Side-chain replacements in a minibinder against TfoX

The target is the competence protein TfoX from Alphaproteobacteria.

Target sequence: MDDDTIHELFATLQPITIRRMFGGKGIYADGRICALVLNDELYLKTDCETASRFEAAGARRWTYQREGAAPVAMPYHTVPDEALDDPDIMAGWARLAMGAAIRHGMKKPPGRVKHPAASRNSKTVV

Starting binder sequence: PKWKEFLKERIEEIKKNPKLRENMYSYAPEYLAEFKEENPMSEEEEFEFMDAYIEGVEEIKKQ

A model of the two together, with the target as the first chain:
Amino acid sequence: MDDDTIHELFATLQPITIRRMFGGKGIYADGRICALVLNDELYLKTDCETASRFEAAGARRWTYQREGAAPVAMPYHTVPDEALDDPDIMAGWARLAMGAAIRHGMKKPPGRVKHPAASRNSKTVV
Amino acid sequence: PKWKEFLKERIEEIKKNPKLRENMYSYAPEYLAEFKEENPMSEEEEFEFMDAYIEGVEEIKKQ
């Protein structure tokens, strides 16, 4: 999945940043990872509030498997196929992914950065 | 390697805060992205990071 397609799919979350990750791509909105492209397939971040909606729509959960170990379920699901062809449907699923990313950030303890001043004048979108 | 020390610190935070255990796997892409902001990584190193993080989380679950 090329970057132009990704920008179109996430039009309602713009601006986004796309970075290489795990041999695929990580998709960031407002400094938060909200989606992954793995094996040319788009996965959206999910959590306990949204996962069942994705699964009811036929989405598959991402499993990560270390060599020689059992696979583990990651909190990401494929996008439902109908979203890939309809920007209004895609906007809805992308908003759910952004919601999960925001909630995940709220659950982290406040970072124990030694020098918060290191983020002064820093732009998260650079 | 710097990423191993970074990862160790994040694992220790999870050990200290039981609430973080509910979503331990979700932190992996976020922590990797955070580290890569200032520290370039090869694709091989990214997978090594992921494997090491998952191993650390699995050890926490055993405790």
């Amino acid at each position: 999945m090329d970057d132009d397609t990704i920008h179109e799919l996430f039009a309602t979350l713009q601006p986004i940043t796309i970075r290489r990750m795990f041999g695929g791509k990580g998709i960031y909105a407002d400094g938060r990872i909200c989606a992954l492209v793995l094996n040319d397939e788009l996965y959206l971040k999910t959590d306990c509030e949204t996962a069942s909606r994705f699964e009811a729509a036929g989405a598959r959960r991402w499993t990560y498997q270390r060599e020689g170990a059992a696979p583990v379920a990651m909190p990401y699901h494929t996008v439902p196929d109908e979203a890939l062809d309809d920007p209004d449907i895609m906007a809805g699923w992308a908003r759910l992914a952004m919601g999960a990313a925001i909630r995940h950030g709220m659950k982290k303890p406040p970072g124990r950065v030694k020098h918060p001043a290191a983020s002064r004048n820093s732009k998260t979108v650079v | 390697p710097k990423w191993k020390e970074f990862l160790k610190e994040r694992i220790e935070e999870i050990k200290k805060n039981p609430k973080l255990r509910e979503n331990m796997y979700s932190y992996a892409p976020e922590y990797l992205a955070e580290f890569k902001e200032e520290n370039p990584m090869s694709e091989e190193e990214e997978f090594e990071f992921m494997d090491a993080y998952i191993e650390g989380v699995e050890e926490i679950k055993k405790q």

None of these binders has been made or tested, so all structures and binding effects are predictions.

The first mutant carries Y25R and D51Q, and its predicted effect on binding is unfavorable. In the starting design, our baseline, binder Y25 lies against target V72 and M74, while binder D51 hydrogen-bonds to target Y64. The mutant cannot be placed reliably on TfoX. A charged arginine plausibly suits that nonpolar patch poorly, but either replacement could be responsible.

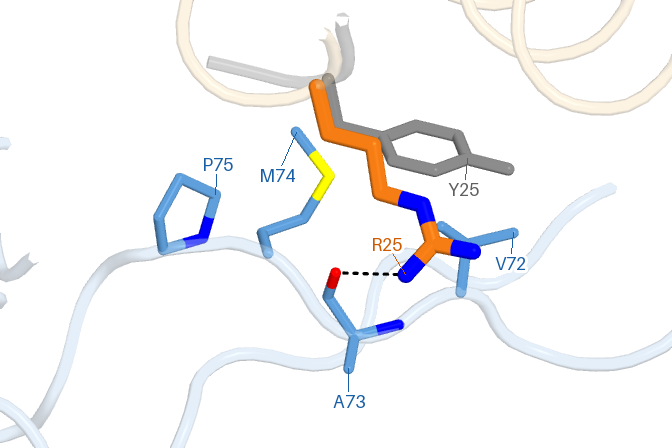
Y25R near target V72, M74 and P75, with the old side chain gray, the new one orange and target residues blue. Here and below, any dashes link polar atoms that lie close in one sampled model; the discussion ignores those that don't recur across predictions.

Modelling M50L with E55W suggests better binding to TfoX. Both sit in binder helix 3. L50 keeps methionine's contacts with target F22 and Y64 and adds W62, so leucine appears to fit this aromatic cluster well. Binder E55 only grazes target R66, whereas the broad tryptophan rests against R66 and A69. The pair shares the credit and becomes the baseline.

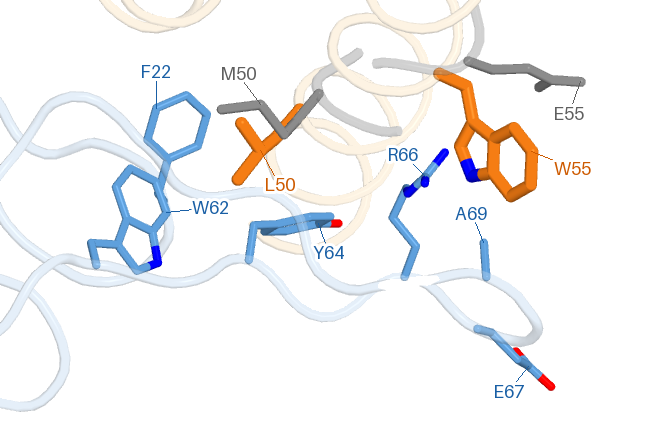
M50L and E55W with target F22, W62, Y64, R66 and A69.

Should S26D and P29V be made, recognition of TfoX is expected to continue about unaltered. In binder helix 2, D26 settles against target P75, which serine only brushes. Binder position 29 trades target M21 and F22 for W62 and Y76, keeping I33 and L36. The binder shifts, and gains seem to offset losses. Neither replacement is kept.

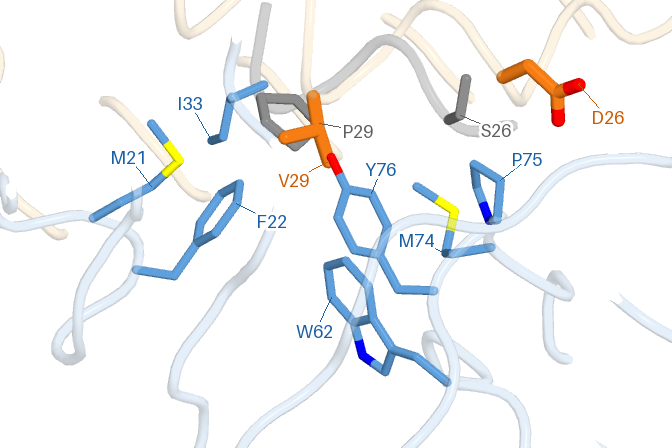
S26D and P29V with target M21, F22, I33, W62, P75 and Y76.

Put simply, L50V with E58D is predicted to make the binder stick far less tightly. Both shorten helix 3 side chains. In the baseline, binder L50 reaches the target's aromatic cluster and binder E58 forms a salt bridge with target R66. The shorter residues may fall short of these partners, though the mutant gives no dependable complex in which to check.

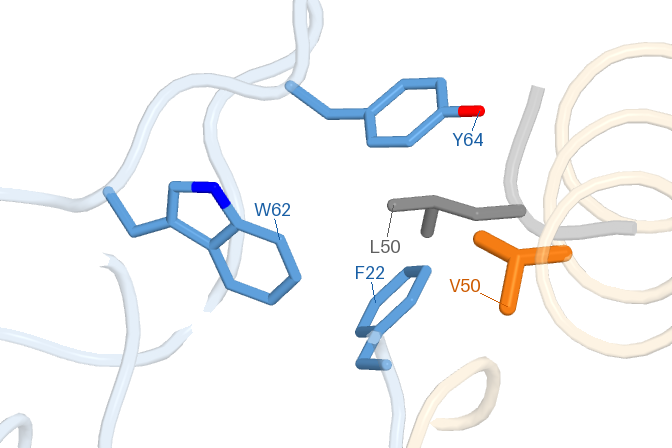
L50V beside target F22, W62 and Y64.

The S26V and D51L mutant, set against the baseline, is a much weaker predicted binder, and its placement is uncertain. Binder S26 makes only glancing contacts in the baseline, but D51 leans on target Y64 and hydrogen-bonds to it. A leucine side chain cannot form that bond, which is one likely cost.

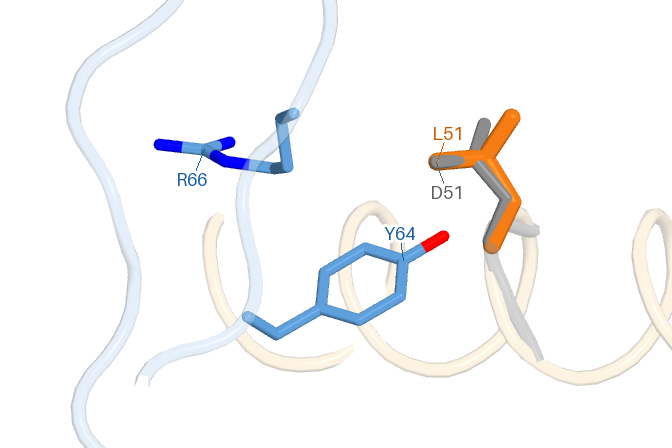
D51L laid onto the baseline pose, near target Y64 and R66.

With N23Y and Y27L, predicted binding goes down. In a binder loop, Y23 keeps asparagine's contact with target H104 and adds K107 and K108. Binder L27 touches target H104 but lacks tyrosine's hydrogen bond to its backbone and the contact with target M106. The binder also moves, breaking the salt bridge from its E30 to target K45. These losses apparently outweigh the gains.

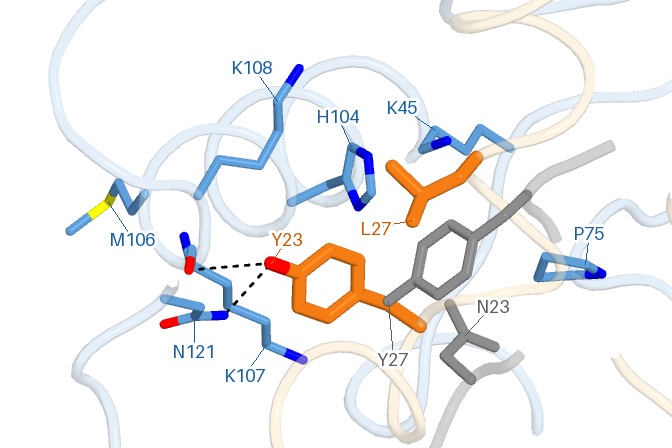
N23Y and Y27L with target K45, H104, M106, K107 and K108.

For L50F with D51E, the computed effect is strongly unfavorable. No trustworthy bound arrangement emerges. Both replacements enlarge binder residues that meet target Y64: phenylalanine may crowd the aromatic cluster, and glutamate, while keeping aspartate's charge, may carry it beyond the best position for a hydrogen bond.

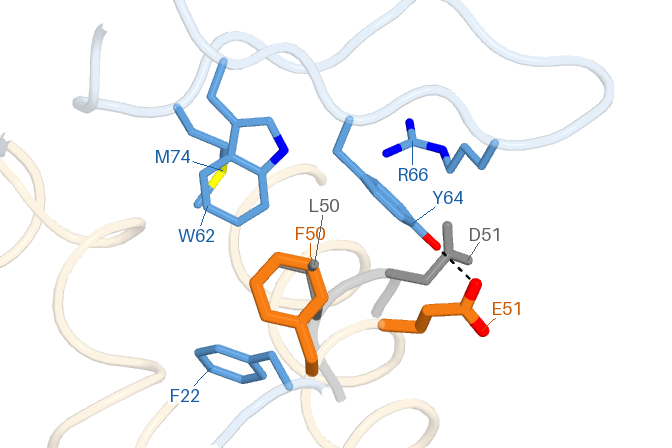
L50F and D51E with target F22, W62, Y64 and R66.

Modelling A28L, L50F and W55E together suggests poorer binding. Binder position 28 stays at the fringe of the interface, and E55 gives up tryptophan's close contact with target R66 and A69. Binder F50 meets the aromatic cluster and also target M74, but the pose shifts. Since phenylalanine can be accommodated here, D51E may have contributed to the previous mutant's larger loss.

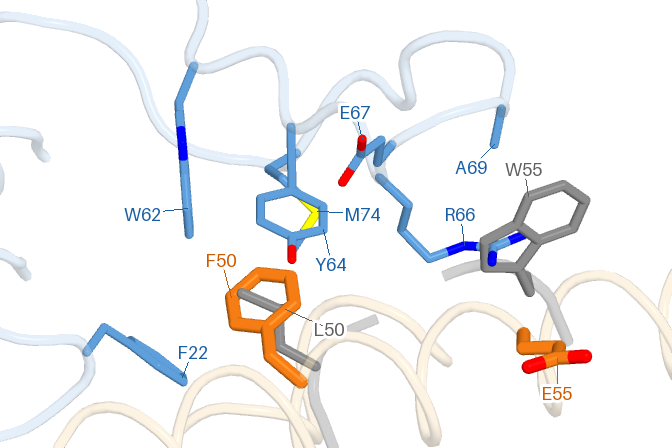
L50F and W55E with target F22, W62, Y64, R66, A69 and M74.

Should A33T and E37D be made in helix 2, recognition is expected to deteriorate. Binder T33 turns alanine's faint contact with target Y28 into a hydrogen bond, and the salt bridge from binder position 37 moves from target K108 to R19. Locally this looks attractive, but the binder shifts and its E30 loses target K45, which may cost more than the new bond returns.

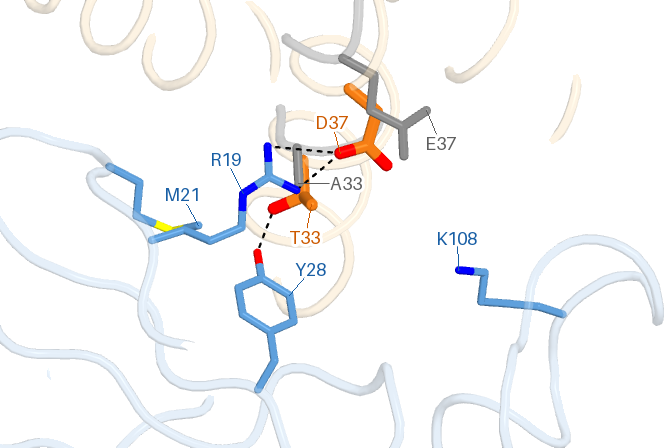
A33T and E37D with target R19, Y28 and K108.

Put simply, S26D, E38D and I54L make the modelled binder hold TfoX much less tightly. Binder D26 again meets target P75, and D38 only skims target K114. Binder I54 contacts target Y64, R66, V72 and M74, whereas leucine, in a shifted pose, loses V72 and M74. As S26D is tolerated alongside P29V, the altered branching at position 54 is a reasonable suspect.

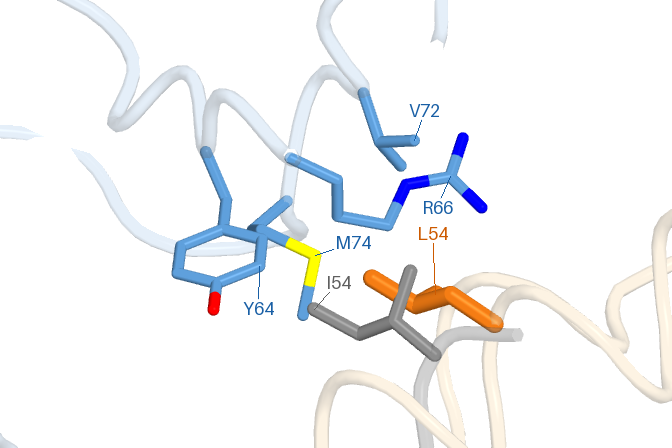
I54L with target Y64, R66, V72 and M74.

The E34A, E46P and E58L mutant is predicted to be a far weaker binder than the baseline, and it finds no well-defined position. Binder E34 has little contact to lose, but E46 hydrogen-bonds to the backbone of target F22, and binder E58 pairs with target R66. The new side chains can do neither, and proline may also distort helix 3.

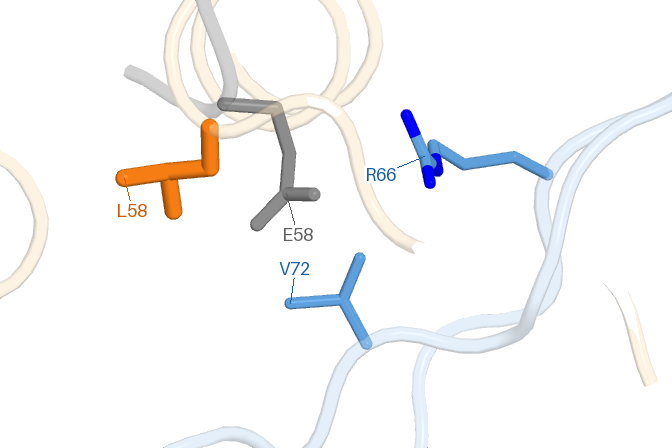
E58L laid onto the baseline pose, near target R66 and V72.

What happens to predicted binding with E43N, F47Y and L50E is that it drops sharply. In the baseline, binder E43 touches target G23, while binder F47 and L50 both lie against target F22. The mutant's contacts cannot be assigned with confidence, but burying a charge among aromatic rings, as L50E would, is probably expensive.

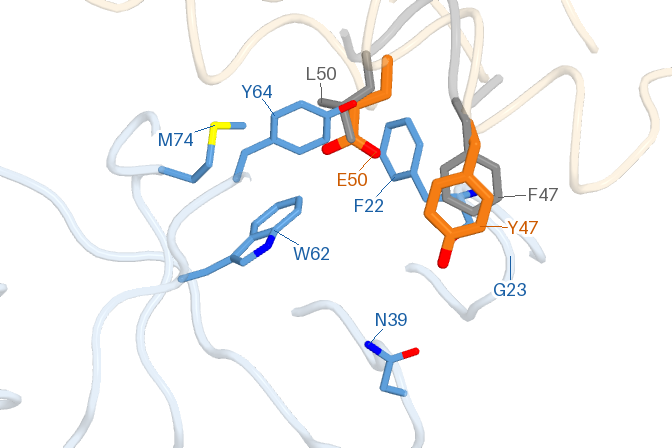
F47Y and L50E with target F22, G23, W62 and Y64.

For Y27W with E30D, the prediction is unfavorable. Binder W27 lies against target H104 and K108 but loses the hydrogen bond to the H104 backbone. Binder E30 contacts target I33 and M106 and forms the K45 salt bridge, and D30 exchanges all this for a hydrogen bond to target H104. Glutamate's reach may matter here. The baseline still carries only M50L and E55W.

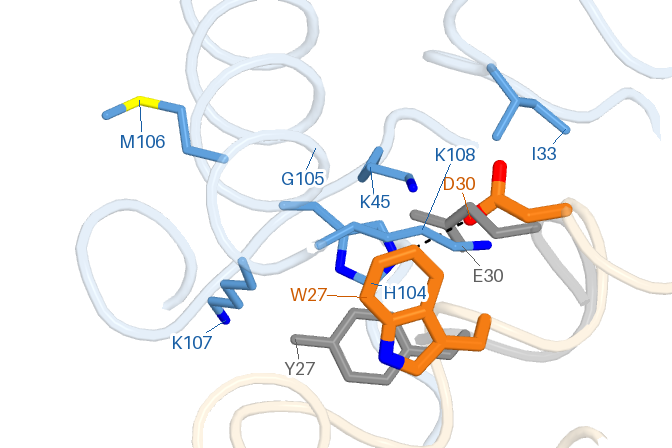
Y27W and E30D with target I33, K45, H104, M106 and K108.

Modelling P29V, K36M and W55A suggests better binding. Binder V29 nestles against target L36, W62 and Y76, and in the shifted pose binder E30 hydrogen-bonds to target Y76 and binder S26 to target H104. Meanwhile binder M36 loses lysine's hydrogen bond to the target R20 backbone, and binder A55 scarcely reaches target R66, so tryptophan is dispensable in this setting. The reseating may explain the gain, but P29V is neutral when paired with S26D and cannot be credited alone. All three replacements enter the baseline.

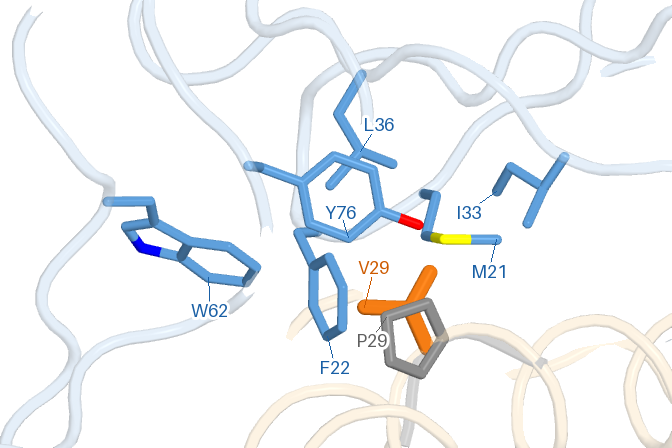
P29V, with the old binder laid onto the new pose, among target F22, I33, L36, W62 and Y76.

Should N23Y, E30D and K62S be made, predicted recognition deteriorates. Binder Y23 only brushes target H104, and binder position 62 has no lasting target contact before or after. Binder D30 keeps the salt bridge to target K45 and hydrogen-bonds to H104, but loses target I33, M106 and Y76. Charge alone seems insufficient at this position.

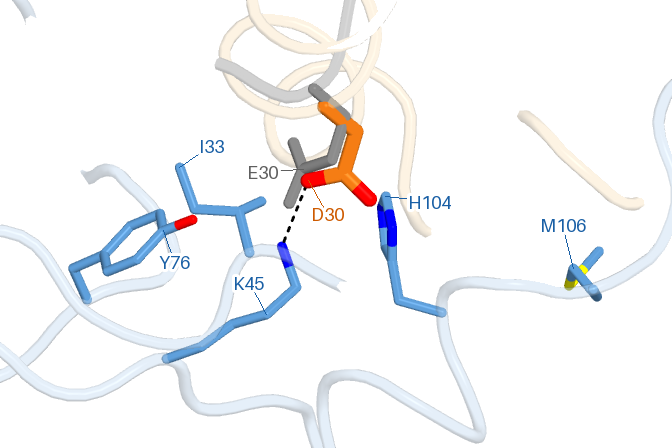
E30D with target I33, K45, Y76, H104 and M106.

Put simply, R21Y with S26D is predicted to make the binder stick more tightly. In the binder loop, R21 has no stable partner, whereas Y21 rests on target P109, a common pairing of an aromatic ring with proline. Binder D26 trades serine's hydrogen bonding with target H104 for contact with P75. Earlier mutants containing S26D show no gain, which hints at the tyrosine without isolating it. Both replacements join the baseline.

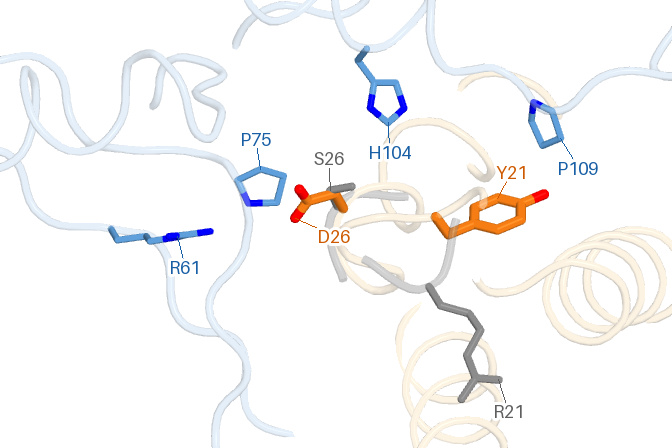
R21Y and S26D with target P75, H104 and P109.

The L20Y and Y27L mutant, set against this baseline, is a much weaker predicted binder. Binder Y20 reaches target P110, where leucine has no consistent contact, and binder L27 touches target H104 as tyrosine does. These contacts do not explain so large a loss, although Y27L also appears in an earlier unfavorable mutant.

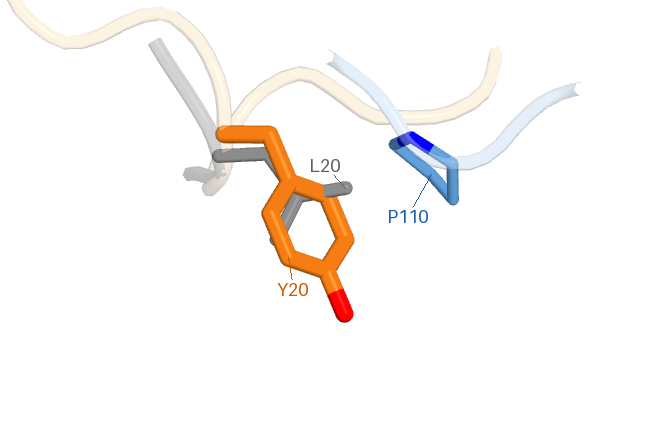
L20Y beside target P110.

The best design overall carries R21Y, S26D, P29V, K36M, M50L and E55A relative to the start. It is predicted to bind far better than the starting design, with a confidently modelled interface.

Final binder sequence: PKWKEFLKERIEEIKKNPKLYENMYDYAVEYLAEFMEENPMSEEEEFEFLDAYIAGVEEIKKQ

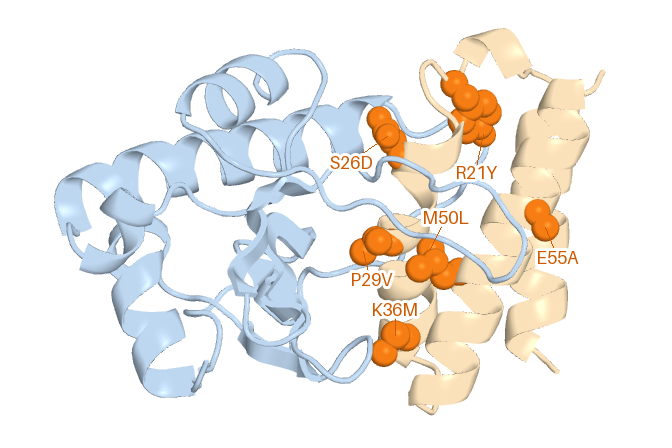
The final complex, with TfoX pale blue, the binder pale orange and side chains that differ from the start as orange spheres.

The predictions favor a binder whose helices 2 and 3 cover target F22, W62, Y64 and Y76 with well-fitted nonpolar side chains: valine at binder position 29, leucine at 32 and 50, phenylalanine at 47 and isoleucine at 54. Around this core they favor acids of particular lengths, with binder E30 reaching target K45 and Y76, binder E46 meeting target R20 and the F22 backbone, binder D51 bonding to target Y64, and binder E58 pairing with target R66. Tyrosines at binder positions 21, 25 and 27 cover target P109, V72 and H104, respectively.

Because every mutant combines replacements, lessons about single positions remain inferences. With that caution, the predictions disfavor valine, phenylalanine or glutamate at binder position 50, leucine at 54, proline at 46, shortening E30 or E58, and replacing D51, Y25 or Y27. They also disfavor new peripheral contacts that come at the price of the salt bridge between binder E30 and target K45.